The target is the protein component of ribonuclease P from Actinomycetes: MLPPAARLRRRAEFAATTRGGRRAGRGSLVVHLAPPDGDATVPRVGFAVSRAVGNAVVRNTVRRRLRHLVRDRLDTLPDGSTLVVRALPAAAERTFQELARDLDAALTAAREPRRGGPRQPGRTGMKARRSGGAS

The starting design is a 75-residue minibinder: HEEEAGELSEEERERLILRALFRMRALLESGAMPYTFEGFDRFVRRFERINGLELTEDEEEILDDLWFELRNAAQ

In silico complex, binder last:
């Protein structure tokens, strides 16, 4: 039977992942990826497809596509992490392959360690822009 | 089939989901259904239409899990 541990089910879990997770938006999707918080070893995923995406048929189609796409990518997520995938209205008009590209781009961005943090905002401002010996 | 005994009992829904699993497996293993999302989506939509119901997210995930198990085993 299905492993229930791989799914986010409670509103509190969705809210925690959305608030505490790394947010990345690409194309028609926004993802929130939160690090492990507890004893879970399997990634858990939830989907948020609001009414702005379309009617019930459209929303079910989008959710089905996203579930299918994420399932194939679970092994790329950190053990015990939680993921929320939010569909924007544009998702209703994406093809399956376009959704896949949006998802992959968003997941890549959410996993990247861009914590070098901007330091000096002066792009060509008058000052240093060595821009933080980031690698 | 239009039998609507008010709401389907939990046991009746479980029987329908088991039927969906059995049929999907048979279609995939025989080659009558391709291992593509379009094939999966068509199966789910047809199953819902024929039975006059909407699968819940949990029920769809049950079907999705079997689909992936069968695809991975067929590789």
């Amino acid at each position: 039977m299905l492993p229930p541990a791989a799914r986010l089910r409670r509103r509190a879990e969705f809210a925690a992942t959305t608030r505490g997770g790394r947010r990345a938006g690409r194309g028609s999707l926004v993802v929130h990826l939160a690090p492990p918080d507890g004893d879970a070893t399997v990634p858990r995923v939830g989907f948020a497809v609001s009414r702005a995406v379309g009617n019930a048929v459209v929303r079910n189609t989008v959710r089905r596509r996203l579930r299918h796409l994420v399932r194939d990518r679970l092994d790329t997520l950190p053990d015990g992490s939680t993921l929320v995938v939010r569909a924007l209205p544009a998702a209703a008009e994406r093809t399956f392959q376009e959704l896949a590209r949006d998802l992959d781009a968003a997941l890549t961005a959410a996993r990247e360690p861009r914590r070098g943090g901007p330091r000096q905002p002066g792009r060509t401002g008058m000052k240093a822009r060595r821009s933080g010996g980031a690698s | 089939h239009e039998e609507e005994a008010g709401e389907l009992s939990e046991e009746e829904r479980e029987r329908l989901i088991l039927r969906a699993l059995f049929r999907m497996r048979a279609l995939l293993e025989s080659g009558a259904m391709p291992y593509t999302f379009e094939g999966f989506d068509r199966f789910v939509r047809r199953f819902e239409r024929i039975n006059g119901l909407e699968l819940t997210e949990d029920e769809e995930e049950i079907l999705d899990d079997l689909w992936f198990e069968l695809r991975n085993a067929a590789q």

The site is rich in arginine. Its helical part presents target Arg63, Arg64, Arg65, Arg67, His68, Arg71, Asp72 and Phe96, with an N-terminal loop carrying Met1, Leu2, Arg7 and Arg9 alongside. The binder meets this surface with the acidic and aromatic side chains of its second and third helices. All structures and outcomes here are computed rather than measured, and may not reflect real binding.

One would expect the Glu61→Arg variant to bind about as tightly as the starting design. Binder Glu61, on helix 3, packs and forms a salt bridge with target Arg7, whereas the arginine finds no lasting partner. Binder Glu57 also loses target Arg63. These contacts appear dispensable here, and the starting design remains the running best.

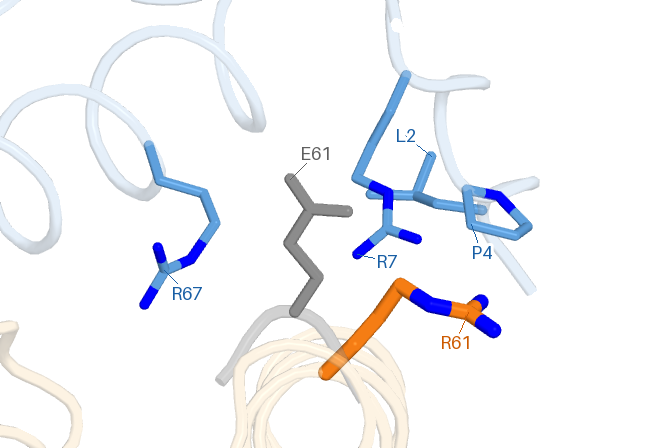
Glu61→Arg near target Arg7 and Arg67, with the old side chain gray, the new one orange and target residues blue. In every panel, a dashed line is a polar contact in that particular model; the text follows the consensus of the predictions, so the two can differ.

For Asp41→Pro, the predicted verdict is a gain. Binder Asp41, on helix 2, gives up its salt bridge to target Arg64, which the proline only grazes. The binder shifts: its Phe37 and Val44 stop packing on that arginine, but the Phe37 backbone hydrogen-bonds to it and binder Asp64 takes up a salt bridge with it. The benefit plausibly comes from this rearrangement, and Pro41 is carried forward.

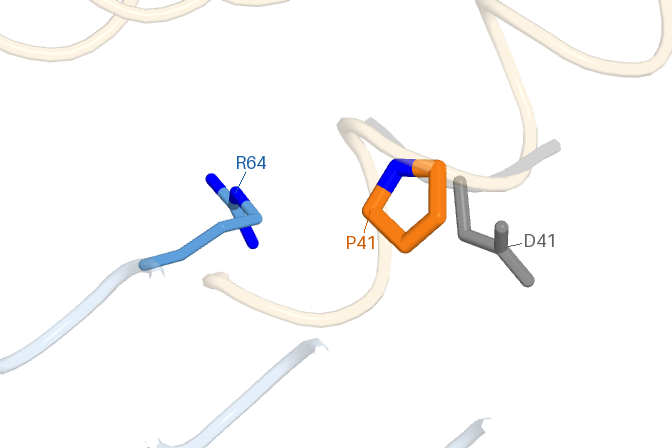
Asp41→Pro beside target Arg64, with the old binder laid onto the new pose.

The binder with Ile17→Val + Glu54→Leu + Glu61→Arg is predicted to fall far short of the running best, and it cannot be placed reliably on the target. Binder Ile17 in helix 1 and Glu54 in a loop have no regular target contacts, while Glu61 pairs with target Arg7 and packs on target Arg67. Glu61 may matter more in the shifted pose, or the other substitutions may disturb the fold.

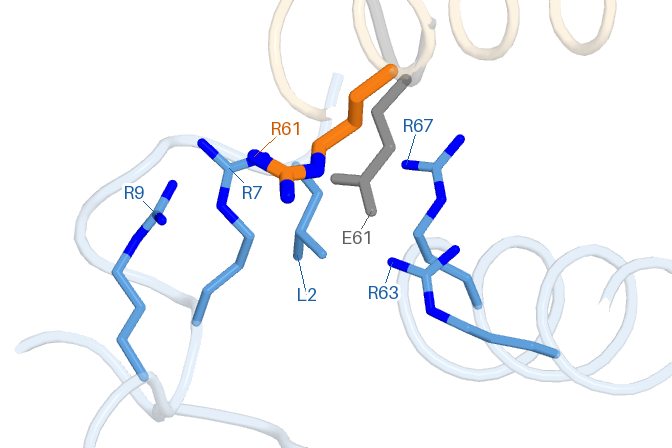
Glu61→Arg near target Arg7 and Arg67, with the variant laid onto the earlier pose.

The modelled grip of Arg19→Glu + Ile50→Glu + Glu61→Arg is far looser than that of the running best, again with no dependable placement. Binder positions 19 and 50, on helices 1 and 2, lie outside the interface, although a charge in place of isoleucine could unsettle helix packing. Arg61 is common to this variant and the previous one, but neither isolates it.

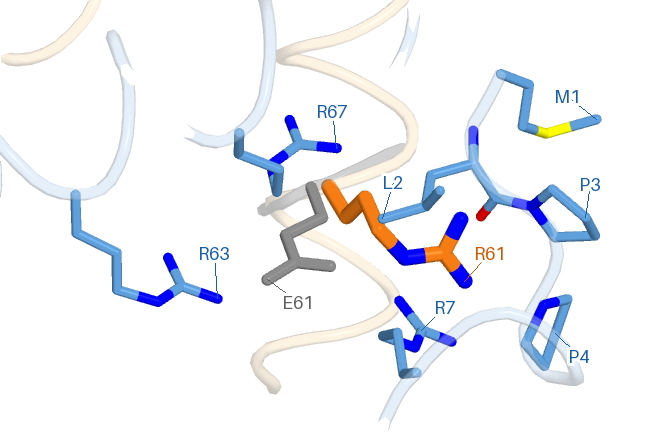
Glu61→Arg near target Leu2, Arg7 and Arg67, with the variant laid onto the earlier pose.

It seems from the prediction that Glu38→Ser + Asp58→Ser + Glu69→Ser is strongly unfavorable to binding. Binder Glu38 has no fixed partner, but on helix 3 Asp58 bridges target Arg7 and Arg9, and Glu69 pairs with target Arg71. Serine cannot replace those charges, which may be why no convincing complex forms.

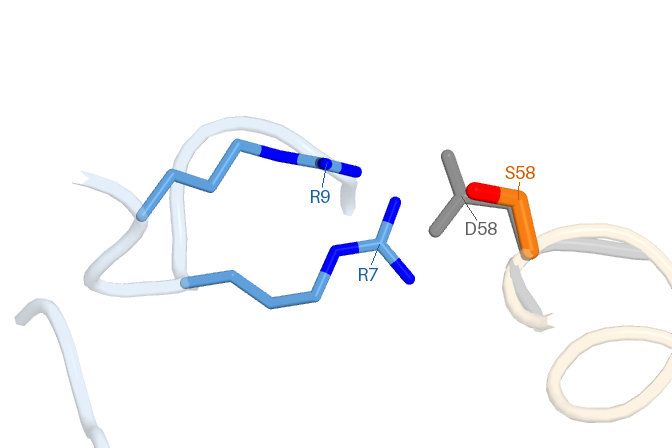
Asp58→Ser near target Arg7 and Arg9, with the variant laid onto the earlier pose.

The computed effect of Phe37→Tyr + Pro41→Gln + Phe68→Thr is also a large loss, leaving the binding mode uncertain. Binder Phe37 rests against target Arg65 and Phe96, and binder Phe68 against target His68 and Phe96. The variant adds a hydroxyl to one ring, removes the other and replaces the proline by target Arg64, so the cost cannot be assigned to any one change.

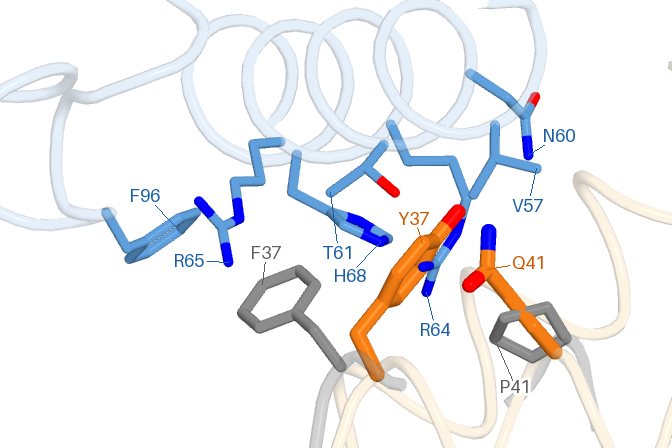
Phe37→Tyr + Pro41→Gln near target Arg64, Arg65 and Phe96, with the variant laid onto the earlier pose.

One would expect Glu38→Gln + Phe68→His + Glu69→Gln to bind far more weakly than the running best, and no clear docking emerges. Histidine keeps a ring at binder position 68, but a smaller, more polar one, while Gln69 lacks the charge that paired with target Arg71. Poorer packing and weaker electrostatic attraction could both contribute.

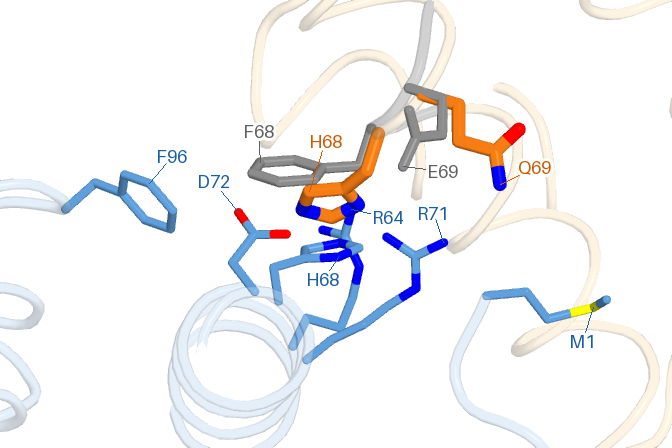
Phe68→His + Glu69→Gln near target His68, Arg71 and Phe96, with the variant laid onto the earlier pose.

For Phe37→Met + Asp65→Ala + Glu69→Gly, the predicted verdict is a heavy loss, with no settled position on the target. In the running best, binder Asp65 pairs with target Arg67 and packs on target Met1 and Arg71. This variant strips away that acid, its neighbor Glu69 and the Phe37 ring together, and glycine may also weaken helix 3.

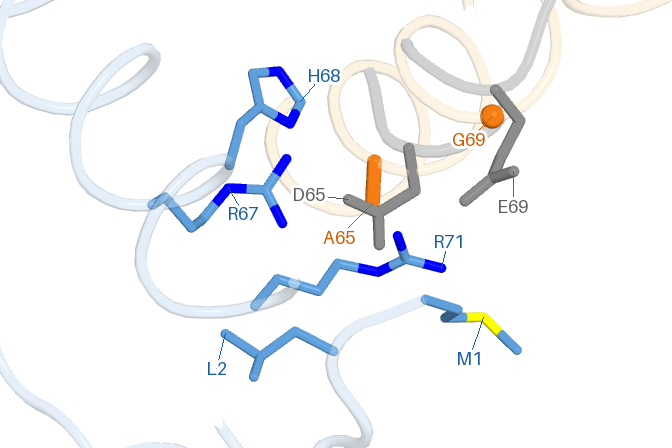
Asp65→Ala + Glu69→Gly near target Met1, Arg67 and Arg71, with the variant laid onto the earlier pose.

The binder with Pro41→Asp + Glu61→Arg + Trp67→Phe is predicted to outbind the running best. The pose shifts again, restoring the salt bridge from binder Asp41 to target Arg64 and the packing of binder Phe37 and Val44 around it. Binder Phe67 settles against target His68, which the tryptophan only brushed in the Pro41 design. Binder Arg61 sits near the like charge of target Arg7, but packs on it and on target Arg67 and hydrogen-bonds to the backbone of target Val45.

All three substitutions are carried forward, leaving only Arg61 and Phe67 different from the start. Since Arg61 alone was neutral there, the smaller ring or the combination may be responsible, though Phe67 is not tested alone.

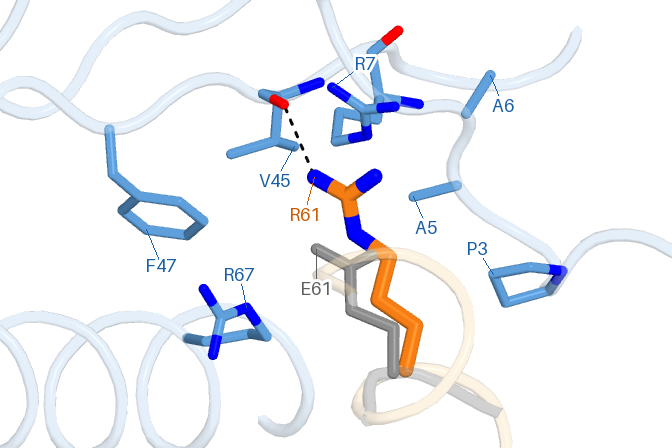
Glu61→Arg near target Arg7, Val45 and Arg67, with the old binder laid onto the new pose.

The modelled grip of the Glu57→Asp variant is looser than before. Binder Glu57, on helix 3, packs on target Arg67. The shorter aspartate forms salt bridges with target Arg63 and Arg67 instead, and binder Arg61 loses its own packing on Arg67. The new charge pairs apparently do not make up for the lost packing, so Glu57 stays.

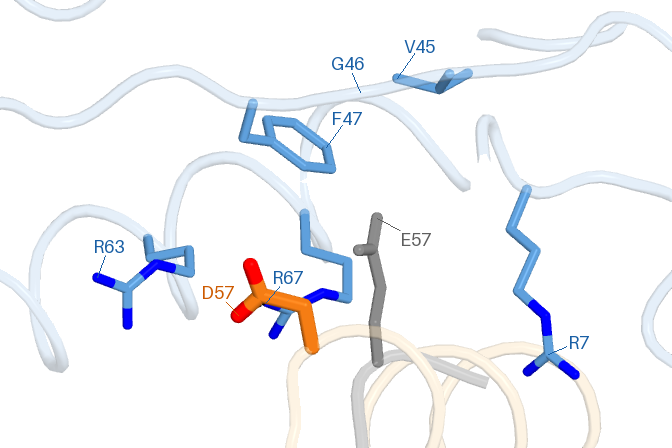
Glu57→Asp near target Arg7, Arg63 and Arg67.

It seems that Asp58→Leu, placed in the running best, is very unfavorable to predicted binding, with no trustworthy complex. Binder Asp58 packs on target Arg7 and forms salt bridges with Arg7 and Arg9, whose charges leucine cannot balance. This single substitution suggests that the acid anchors the target's N-terminal loop, which also fits the earlier loss with Ser58.

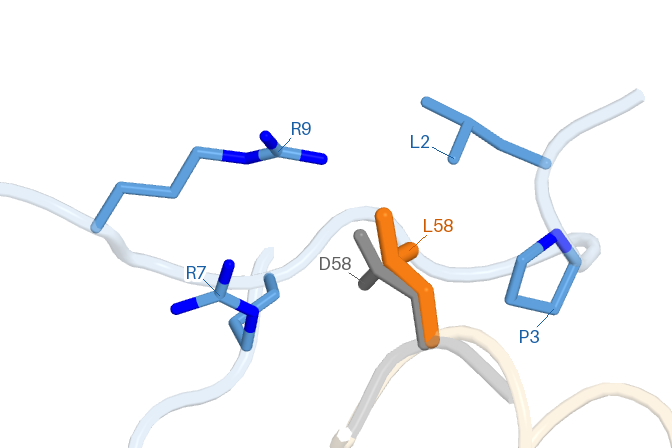
Asp58→Leu near target Arg7 and Arg9, with the variant laid onto the earlier pose.

The computed effect of Phe37→Leu + Glu48→Trp + Phe68→Thr is sharply unfavorable, and the binder finds no definite seat. Binder Phe37 lies against target Arg64, Arg65, His68 and Phe96, and binder Phe68 against target His68, Arg71 and Asp72. Both rings go, along with the salt bridge from binder Glu48 on helix 2 to target Arg64. Any of these losses could matter.

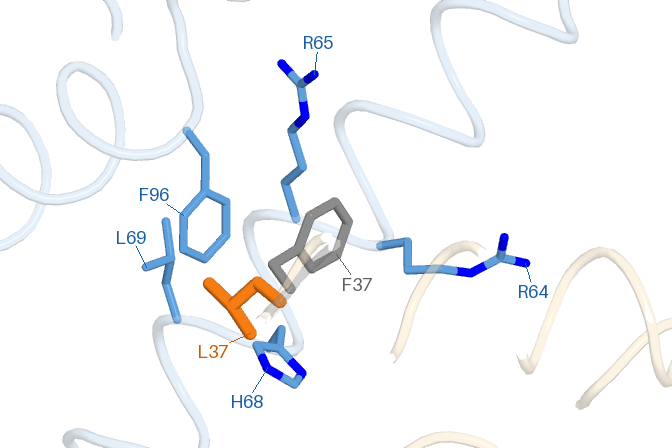
Phe37→Leu near target Arg64, Arg65, His68 and Phe96, with the variant laid onto the earlier pose.

One would expect the Glu10→Pro variant to bind more tightly than the running best. Neither residue at this position in binder helix 1 holds a target contact, and elsewhere binder Arg61 only loses its packing on target Arg67, so the contacts do not explain the gain. Proline often suits the first turn of a helix and may steady the fold. Pro10 is carried forward.

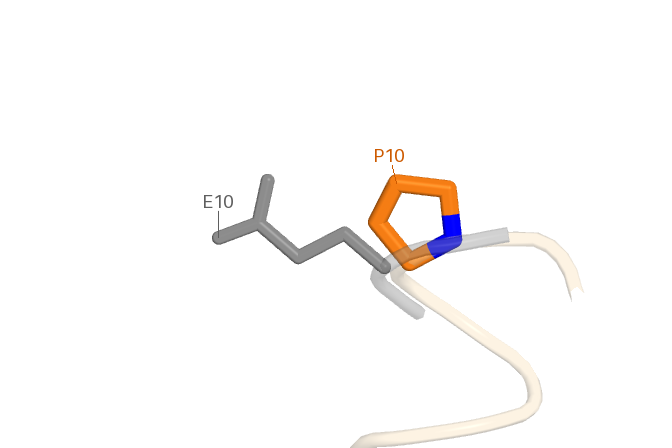
Glu10→Pro, with the old binder laid onto the new pose and no target residue close enough to draw.

For Glu57→Asp, now in the Pro10 background, the predicted verdict is again a loss. Here binder Glu57 forms salt bridges with target Arg7, Arg63 and Arg67 and packs on the latter two, whereas aspartate engages only Arg67. The contacts differ between backgrounds, but both results suggest that glutamate's extra methylene fits better among these arginines. Glu57 is kept.

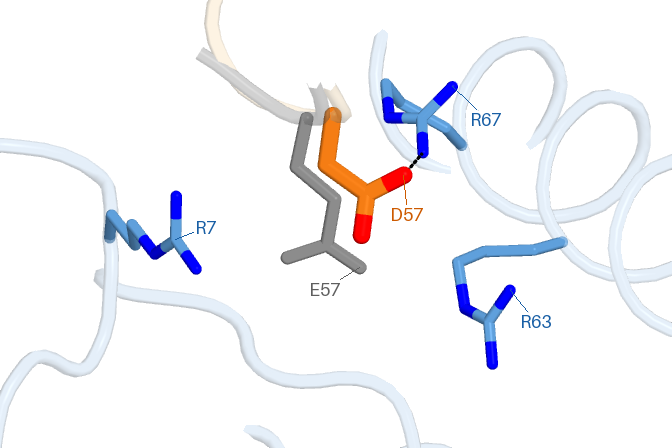
Glu57→Asp beside target Arg7, Arg63 and Arg67.

The binder with Asn72→Asp is predicted to roughly match the running best. Binder Asn72, late in helix 3, has no regular partner, and the aspartate gains a salt bridge to target Arg71. However, binder Asp65 loses its bridge to that same arginine, binder Arg71 comes close to it, and other charge pairs reshuffle. The gains and losses seem to cancel, and Asn72 stays.

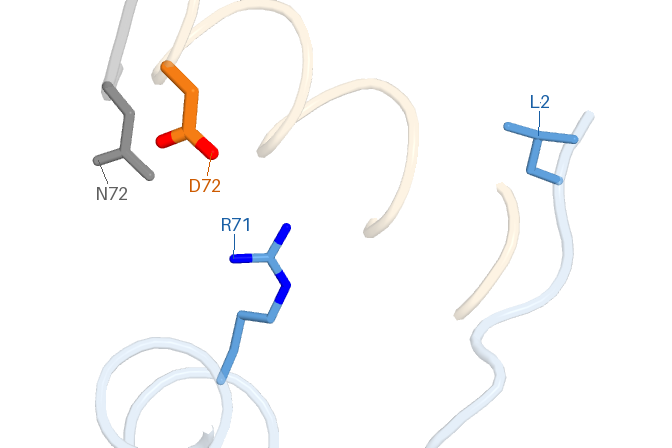
Asn72→Asp near target Leu2 and Arg71.

The modelled grip of Asp64→Ser + Phe68→Met + Arg71→Ser is much looser than before, with no reliable orientation. In the running best, binder Asp64 hydrogen-bonds to target His68, binder Phe68 packs beside it, and binder Arg71 pairs with target Asp72. Short serines and a flexible methionine probably cannot reproduce this patch, though their separate effects are unknown.

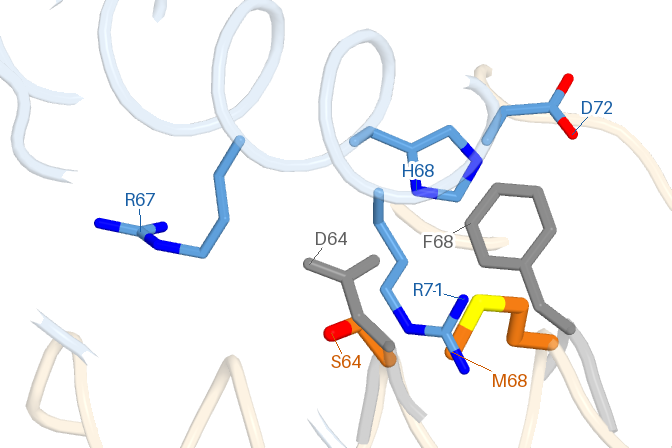
Phe68→Met + Asp64→Ser near target His68, Arg71 and Asp72, with the variant laid onto the earlier pose.

It seems that Asp65→Gln is highly unfavorable to predicted binding, as the complex is no longer well defined. Binder Asp65 forms a salt bridge with target Arg71, and glutamine is both longer and uncharged. Together with the Ala65 variant, this points to a need for an acid here. The Asp72 variant may have tolerated losing this bridge because another acid took it over.

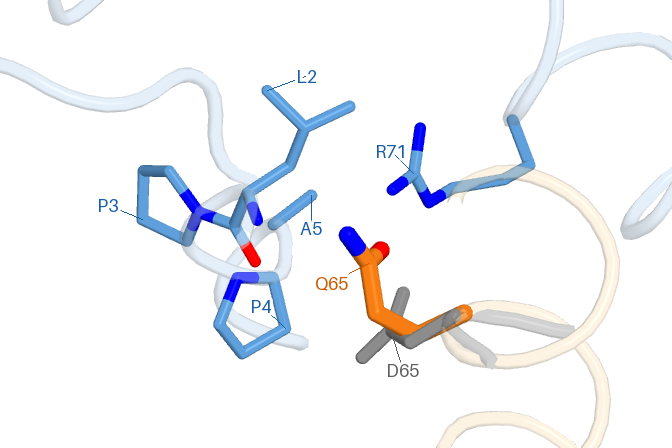
Asp65→Gln near target Leu2 and Arg71, with the variant laid onto the earlier pose.

The computed effect of Pro34→Lys on binding is favorable. This position lies in the binder loop before helix 2, and neither residue keeps contact with the target. The only new contact is binder Arg61 packing on target Ala5, which hardly explains the gain, though a more flexible loop might let the helices settle differently. Lys34 is carried forward.

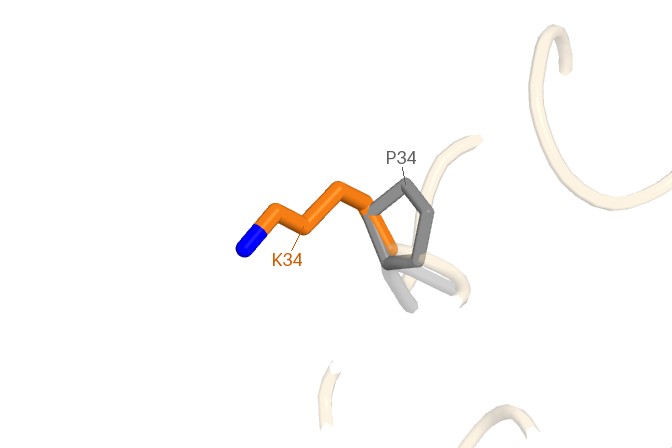
Pro34→Lys, with no target residue close enough to draw.

The overall best design carries Glu10→Pro + Pro34→Lys + Glu61→Arg + Trp67→Phe. It is predicted to bind far better than the start, with a confidently modelled interface.

Its sequence is: HEEEAGELSPEERERLILRALFRMRALLESGAMKYTFEGFDRFVRRFERINGLELTEDEERILDDLFFELRNAAQ

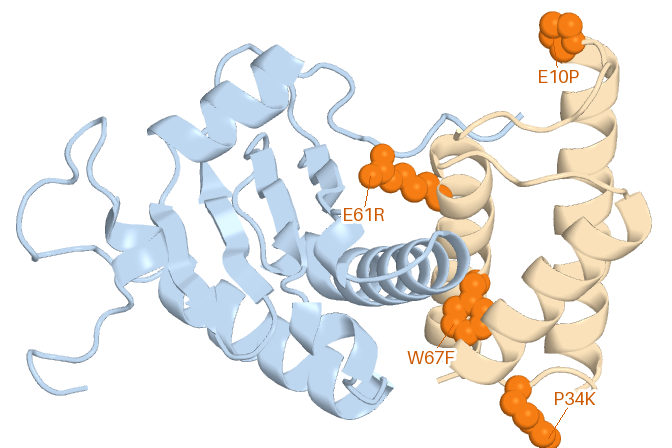
The whole final complex, with the target pale blue, the binder pale orange and the side chains that differ from the start as orange spheres.

The predictions favor a binder that meets this target's arginines with well-placed acids. The clearest cases are binder Asp58 against target Arg7 and Arg9, binder Asp65 against target Arg71, and glutamate rather than aspartate at binder position 57, by target Arg67. Binder Asp41, Glu48 and Glu60 surround target Arg64, although Asp41 can be traded for a different pose. Binder Asp64 hydrogen-bonds to target His68, and binder Arg71 answers the acidic target Asp72.

Among these charges, the favored design packs binder Phe37, Phe40, Phe67 and Phe68 around target His68, with Phe37 also reaching target Phe96. Every variant replacing Phe37 or Phe68 is predicted to fare far worse, though always alongside other substitutions. Binder position 61 can accept arginine, and Pro10 and Lys34 appear to help from outside the interface. The predictions argue against neutralizing Asp58 or Asp65, shortening Glu57, stripping several interface side chains at once, and assuming that an added salt bridge means tighter binding.